Mutations in a minibinder against Heimdallarchaeum glycine cleavage system protein H

The target was glycine cleavage system protein H from Heimdallarchaeum, possibly one domain of it: MKRQFKFPEVLLYQSTYVWIKDIGRGVYAIGITDYAQYLLDDIVTISLPVDDYVEQGDELISIESIYETIEIESPFTGKIIEINDDVKDNPELLNEDAFSSWILKIEITDDEELDDLYTADEVFDLFQEELEEQGDEELTKEFGAFVQFNDDNEDGWV

The starting design was a 74-residue minibinder: SEEVYEELYELADLLRRAYERMIDSGNFERYALLVRLALNMMRHEARDNGVELPDEIRELMDMIQAYVNERARQ

Computed backbone of the complex, before any changes:
Amino acid sequence: MKRQFKFPEVLLYQSTYVWIKDIGRGVYAIGITDYAQYLLDDIVTISLPVDDYVEQGDELISIESIYETIEIESPFTGKIIEINDDVKDNPELLNEDAFSSWILKIEITDDEELDDLYTADEVFDLFQEELEEQGDEELTKEFGAFVQFNDDNEDGWV
Amino acid sequence: SEEVYEELYELADLLRRAYERMIDSGNFERYALLVRLALNMMRHEARDNGVELPDEIRELMDMIQAYVNERARQ
Repeated sequence: MKRQFKFPEVLLYQSTYVWIKDIGRGVYAIGITDYAQYLLDDIVTISLPVDDYVEQGDELISIESIYETIEIESPFTGKIIEINDDVKDNPELLNEDAFSSWILKIEITDDEELDDLYTADEVFDLFQEELEEQGDEELTKEFGAFVQFNDDNEDGWV
Repeated sequence: SEEVYEELYELADLLRRAYERMIDSGNFERYALLVRLALNMMRHEARDNGVELPDEIRELMDMIQAYVNERARQ
């Protein structure tokens, strides 16, 4: 069965791993994509900063699975105003529905940092580029039988 | 079902070949993502279909995961 990873158009993205949602009034929610969750598999631990102030590029979220760890840098300079305690206390919520499981919210102080984010179309292109840079043409083509690349995805590959 | 095991063995072959090319080339970064994707596809496929991984496949996956984890610490 071919796997298909989604990047909802309503969201913005720091990377292929990190979605960002405009909550209004300069507040943004941050979570991980279903692609990131797939790469982690069973998520067991989330580590968050002690201070509520962060700068763009600071270490923000560390997500550990039984196999691997993903480190997320802050996409923004600002103040962490809310942490999702349900997700922090029950990281398996990320395994069940990554796009519904926001991790924290930041009130940002520098609107120009929004220009560094990707739209859904842009992050999908980035996703394809990251996979195409891996391995060789033979392996990448064979992985295409199991994962949808941006090769004719509008033609209903799956 | 037999279809699930056929897919698991196809993924295992892909995983093994990606790992071998990683070793032969000496280029961890070039193959690491494909290796991790194959590992996770196999795990999700087994879990989603409620099957246990065959011992030979599990042993291959454990060896490759350990290698990837060790190299990522460098």

All structures and binding effects described here were computed, not measured.

The first mutant changed the binder's R to K at position 17, L to Y at 34 and N to A at 40. R17 had paired with target E138 and E142, L34 had touched target L139 and F143, and N40 had hydrogen-bonded to target L39. It was predicted to bind more tightly, and all three mutations were kept. K17 retained the salt bridges, A40 lost its hydrogen bond, and Y34 bonded to target T140 and the backbone of L131 and D136. Adding polar anchors to a hydrophobic contact may have helped, though no mutation was isolated.

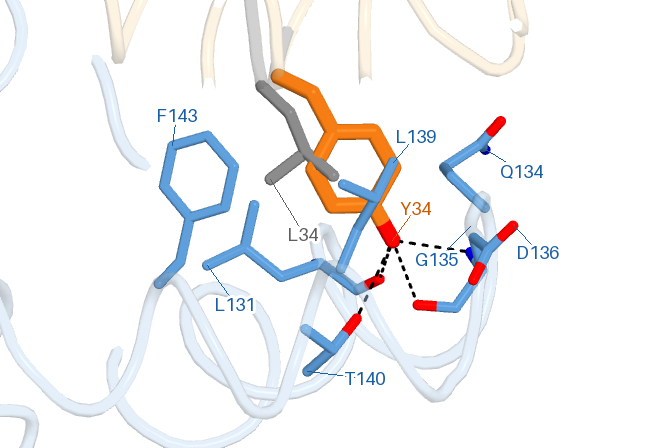
L to Y at position 34 near target L131, D136 and T140, with the old side chain gray, the new one orange and target residues blue. Throughout, dashed lines are the polar contacts of just the one model drawn; the text counts only contacts that most of the models share.

Next came K to R at position 17, R to Q at 43 and R to E at 47. K17 had paired with target E138 and E142, and both arginines with target D41. Predicted binding was far weaker than for the best design so far. Both D41 bridges vanished and E47 faced target D41 and D42, suggesting charge repulsion.

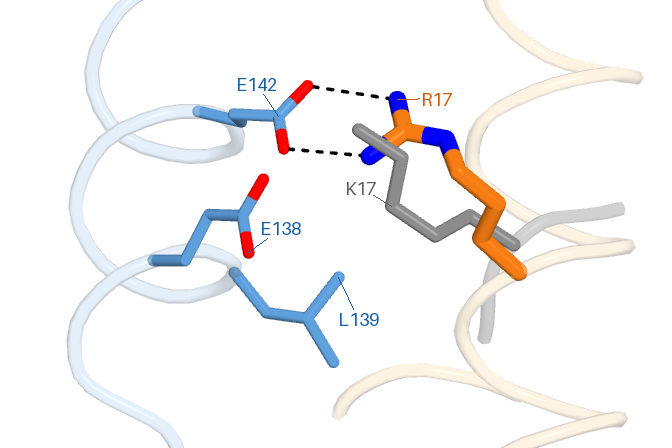
K to R at position 17, with target E138, L139 and E142.

H to V at position 44 and E to W at 45 replaced a histidine bonded to the backbone of target Y38 and a glutamate without lasting contacts. This mutant was predicted to bind more weakly. W45 found no partner, while V44 still touched Y38 but lost the hydrogen bond, a plausible cost.

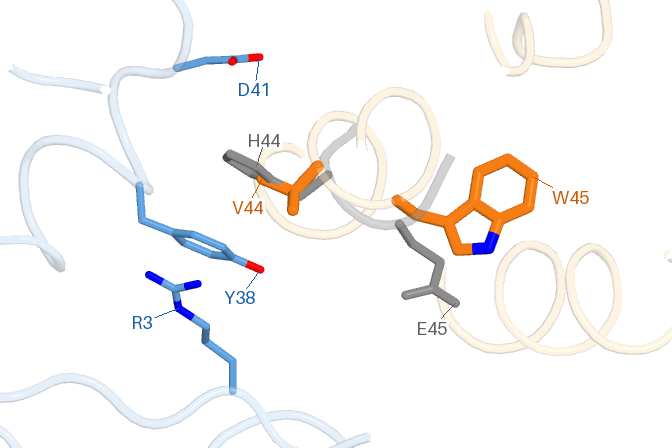
H to V at position 44 and E to W at 45, with target R3, Y38 and D41.

Y to N at position 31 came with R to W at 43. Y31 had rested on target D136 and L139, and R43 had engaged target L39, D41 and Y67. Much weaker binding was predicted. N31 bonded through its backbone to target Q134, and W43 kept only Y67. Lost packing and charge pairing may both have mattered.

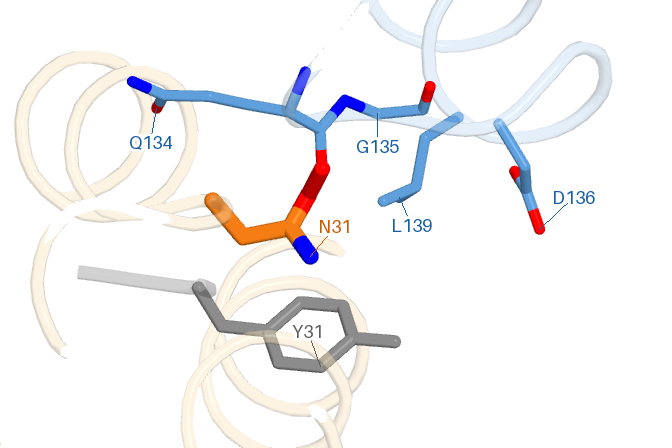
Y to N at position 31, with target Q134, D136 and L139.

The binder's second helix then received R to F at position 36, L to A at 37 and A to L at 40. R36 had paired with target E68, while L37 and A40 had lain against target Y38 and L39. The mutant was predicted to bind far more weakly and could not be placed reliably, leaving its contacts unknown.

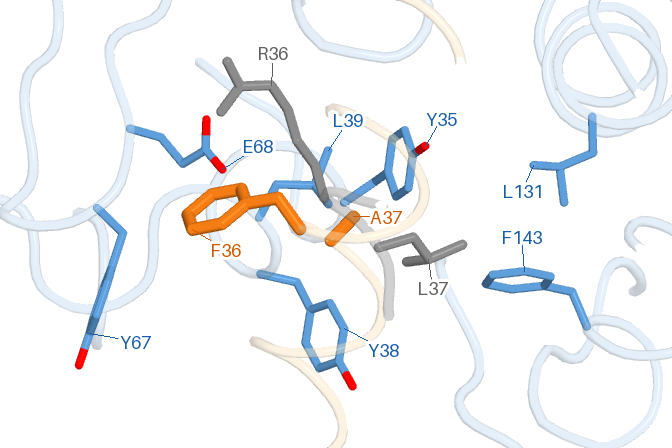
L to A at position 37 and R to F at 36, overlaid on the earlier pose near target Y38, L39 and E68.

Another mutant combined Y to F at position 34, L to I at 37 and H to N at 44. Y34 and H44 had hydrogen-bonded to the target backbone, and L37 had touched target Y38, L39 and F143. Computed binding weakened sharply. I37 kept only F143, while F34 and N44 made contact without hydrogen bonds, suggesting that packing alone was a poor substitute.

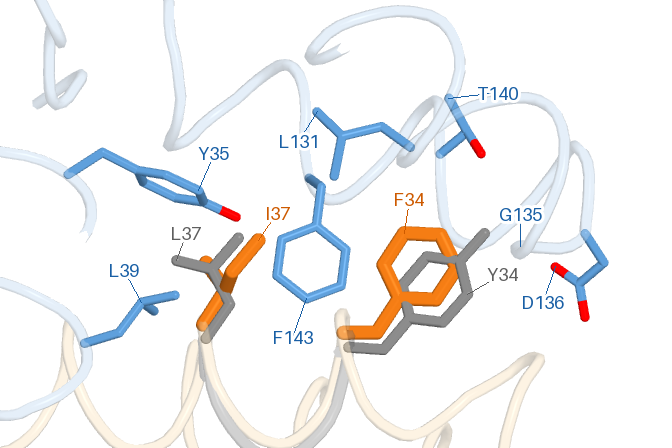
Y to F at position 34 and L to I at 37, with target L39, T140 and F143.

Y to R at position 9 and S to T at 25 altered first-helix residues with no steady hold on the target. Tighter binding was predicted, and both were carried forward. Neither new residue engaged the target, so contacts did not explain the gain.

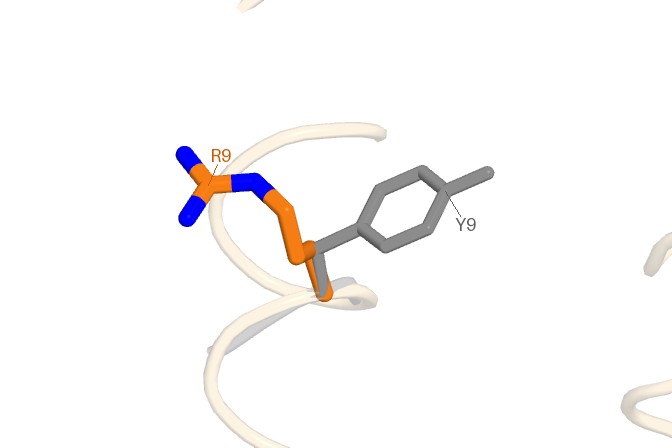
Y to R at position 9, with no target residue near enough to draw.

M to W at position 41, H to F at 44 and N to R at 69 followed. M41 had nestled among target Y38, F143, F146 and V147, while H44 and N69 had bonded to the backbone of target Y38 and Y67, respectively. The prediction was much weaker binding. W41 lost F143 and V147, F44 lost the hydrogen bond, and R69 turned to target E64 and I66. Tryptophan may have been too bulky here.

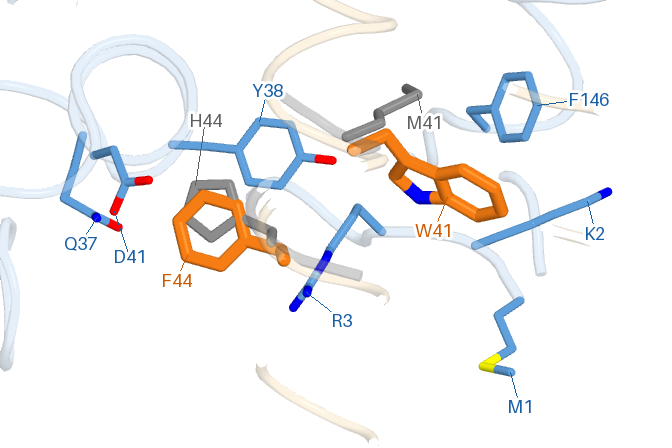
M to W at position 41 and H to F at 44, with target M1, Y38 and F146.

L to R at position 11, A to G at 18 and R to I at 43 were tried together. L11 had touched target F146, A18 had grazed target L139, and R43 had paired with target D41. Predicted affinity fell steeply, and no dependable pose emerged. Possible causes included charge beside a hydrophobic patch, a helix loosened by glycine and a missing salt bridge.

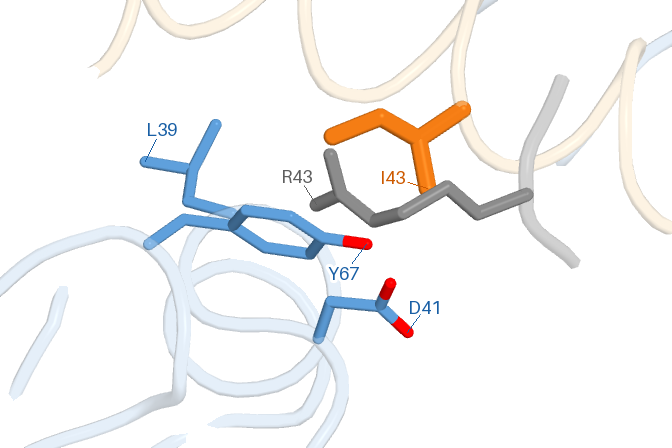
R to I at position 43, with target L39, D41 and Y67.

The next mutant carried L to F at position 33, R to M at 47 and Q to E at 65. L33 had contacted target E130 and L131, R47 target D41, and Q65 target Y67. It was predicted to bind more weakly. F33 reached target F127 and W157 and E65 stayed on Y67, but M47 could not form a salt bridge, perhaps outweighing the new packing.

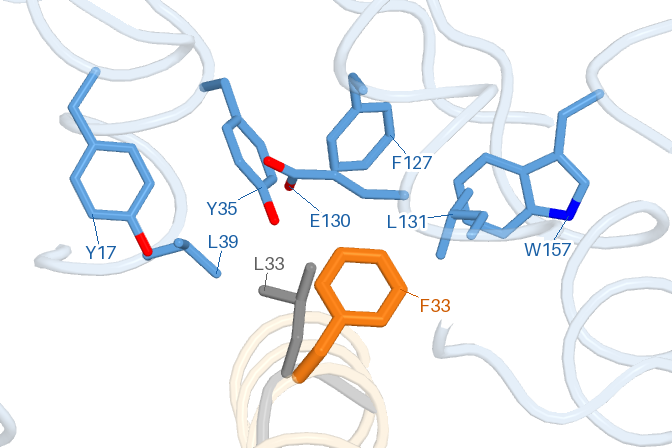
L to F at position 33, with target F127, L131 and W157.

R to H at position 21 was joined by H to Y at 44 and Q to W at 65. R21 had paired with target D136 and E138, H44 had bonded to target Y38, and Q65 had touched target Y67. Modelled binding was far weaker. H21, Y44 and W65 hydrogen-bonded to target D136, Q37 and Y67, respectively, which apparently did not offset the lost salt bridges and Y38 bond.

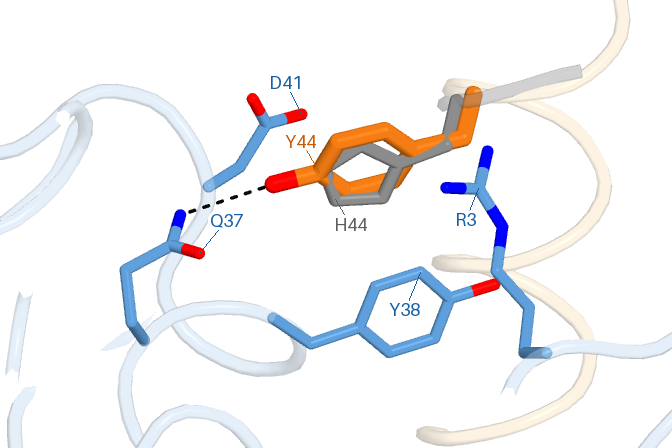
H to Y at position 44, with target Q37, Y38 and D41.

A to L at position 32 and M to A at 61 replaced residues lacking persistent target contacts. The pair was predicted to bind more weakly. The replacements made none either, though binder M41 lost target V147. An effect on the binder's own fold was possible, but the cause remained unclear.

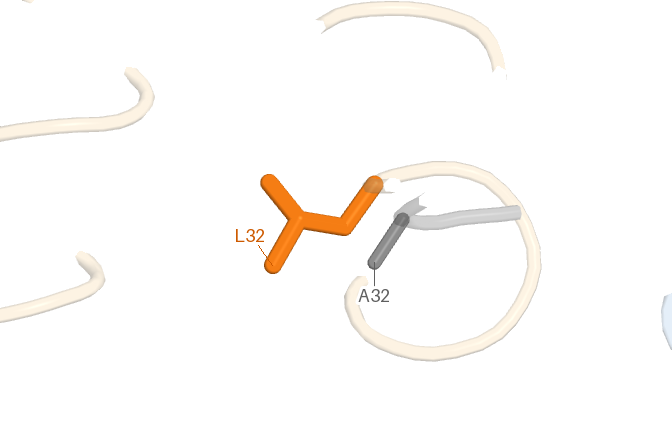
A to L at position 32, with no target residue near enough to draw.

E to R at position 10, Y to R at 31 and R to H at 43 came next. E10 had brushed target F146, Y31 had contacted target D136 and L139, and R43 had paired with target D41. Binding was predicted to be much weaker, with the pose too uncertain to read. As with every other replacement of R43, losing its charge may have contributed.

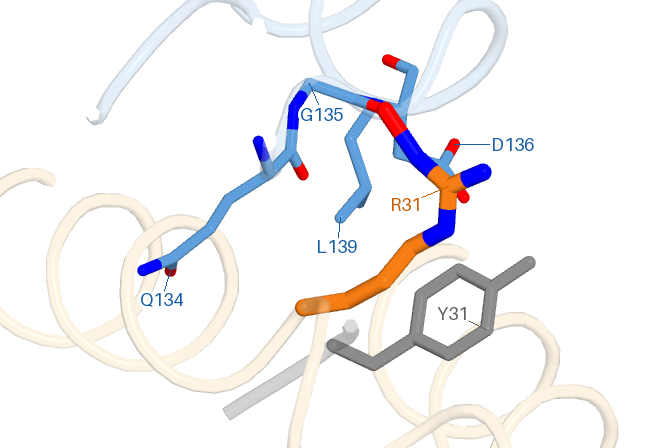
Y to R at position 31, with target D136 and L139.

R to K at position 30, L to V at 37 and A to I at 38 were then combined. R30 had bonded to the backbone of target G135, and L37 and A38 had shared target F143. Expected affinity dropped. K30 shifted to target Q134, V37 and I38 kept F143, and binder Y34 lost its bond to target D136, hinting that the reshaped surface fitted less well.

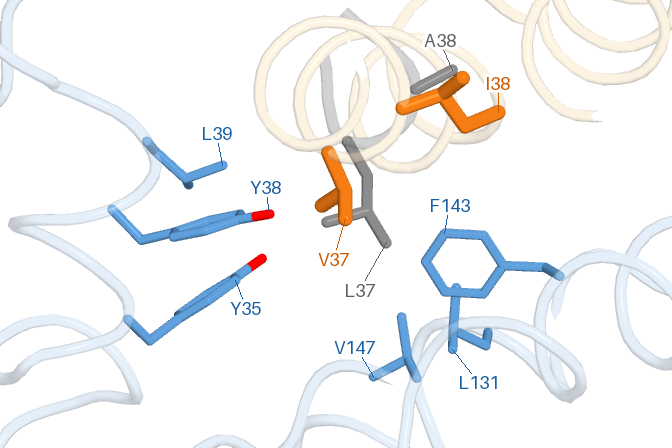
L to V at position 37 and A to I at 38, with target Y35, L39 and F143.

A further mutant had Y to F at position 34, R to F at 36 and A to F at 38. Y34 had bonded to target L131, D136 and T140, R36 had paired with target E68, and A38 had touched target F143. It was predicted to bind far more weakly. Those polar links disappeared, and neither F34 nor F38 touched F143, possibly through crowding.

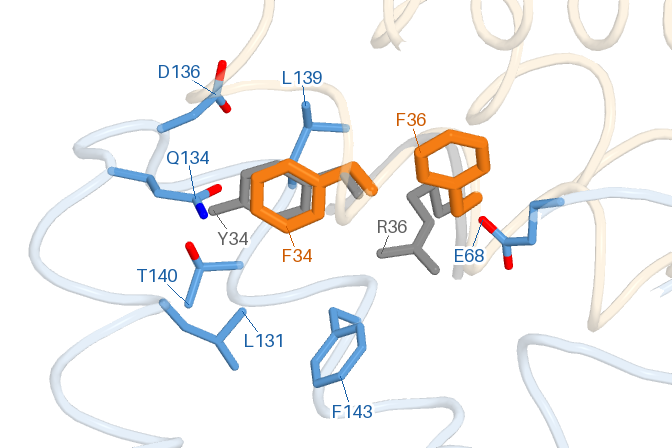
Y to F at position 34 and R to F at 36, with target E68, T140 and F143.

R to K at position 21 accompanied R to D at 30 and H to V at 44. R21 had paired with target D136 and E138, while R30 and H44 had bonded to target G135 and Y38, respectively. Weaker binding was predicted. K21 preserved the salt bridges, so the likelier cost lay in the hydrogen bonds that D30 and V44 gave up, or in placing D30 near an acidic stretch.

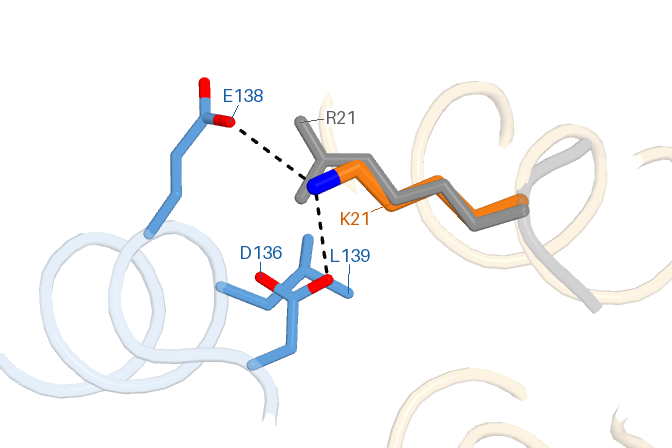
R to K at position 21, with target D136, E138 and L139.

L to M at position 14, M to F at 41 and R to K at 47 followed. L14 and M41 had flanked target F143 and F146, and R47 had paired with target D41. This mutant was predicted to bind more weakly. All those contacts survived, leaving no clear explanation, although binder D48 lost a salt bridge to target R3.

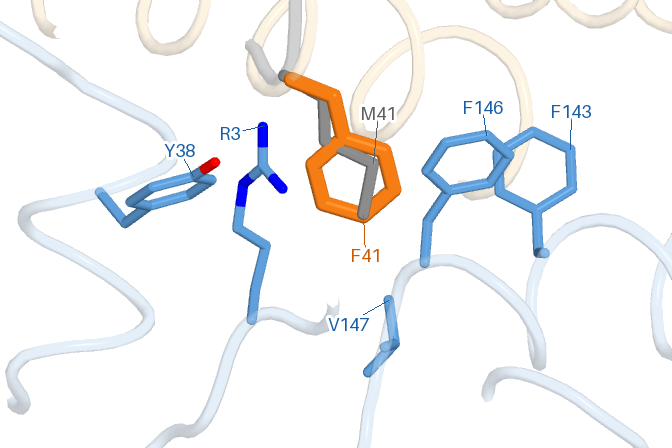
M to F at position 41, with target Y38, F143 and F146.

E to L at position 7 came with R to V at 30 and M to I at 42. E7 had touched target F146, R30 had bonded to target G135, and M42 had no steady partner. The mutant was predicted to bind more tightly and was kept. L7 lay on F146, V30 rested on target Q134 and G135 without a hydrogen bond, and I42 stayed out of contact. Leucine probably suited the aromatic ring better than glutamate, though its share was not isolated.

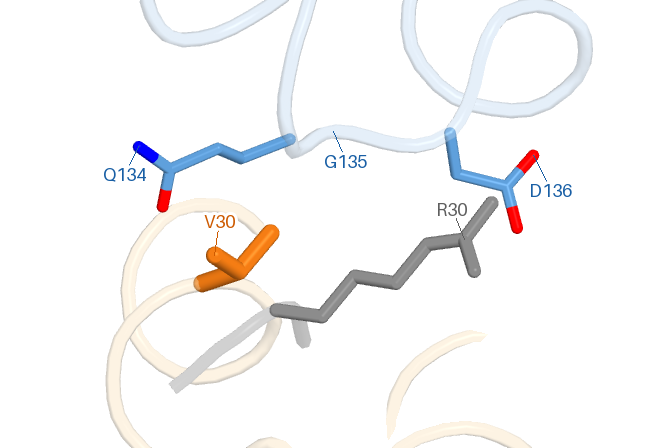
R to V at position 30, with target Q134, G135 and D136.

The best design overall carried the new residues L7, R9, K17, T25, V30, Y34, A40 and I42. It had a confidently modelled interface and was predicted to bind far more tightly than the start: SEEVYELLRELADLLRKAYERMIDTGNFEVYALYVRLALAMIRHEARDNGVELPDEIRELMDMIQAYVNERARQ

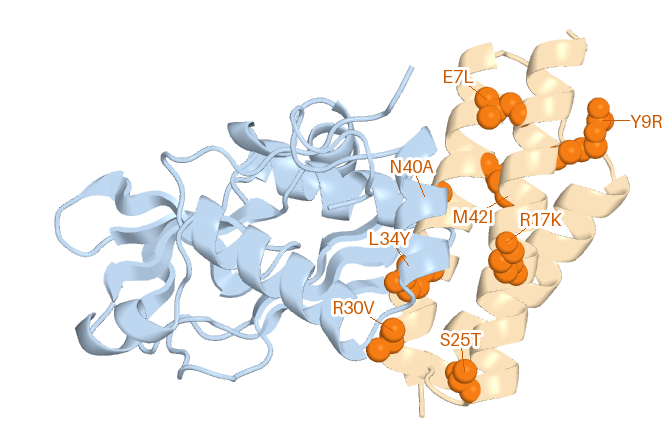
The final complex, with the target pale blue, the binder pale orange and mutated side chains as orange spheres.

The predictions favored aliphatic side chains at binder positions 7, 11, 14, 37 and 41 against the target's hydrophobic surface of Y38, L39, F143 and F146, with small residues at 38 and 40. They also favored tyrosines at 31 and 34, the latter bonding to target D136 and T140, and histidine at 44 for the backbone of target Y38. Around this core they favored positive charges at 17 and 21 for target D136, E138 and E142, at 36 for target E68, and at 43 and 47 for target D41. Mutants that removed these charges or hydrogen bonds, set acids beside acids, or enlarged 38, 40 or 41 were predicted to bind more weakly. Because mutations always came in groups, each single-position preference remained an inference.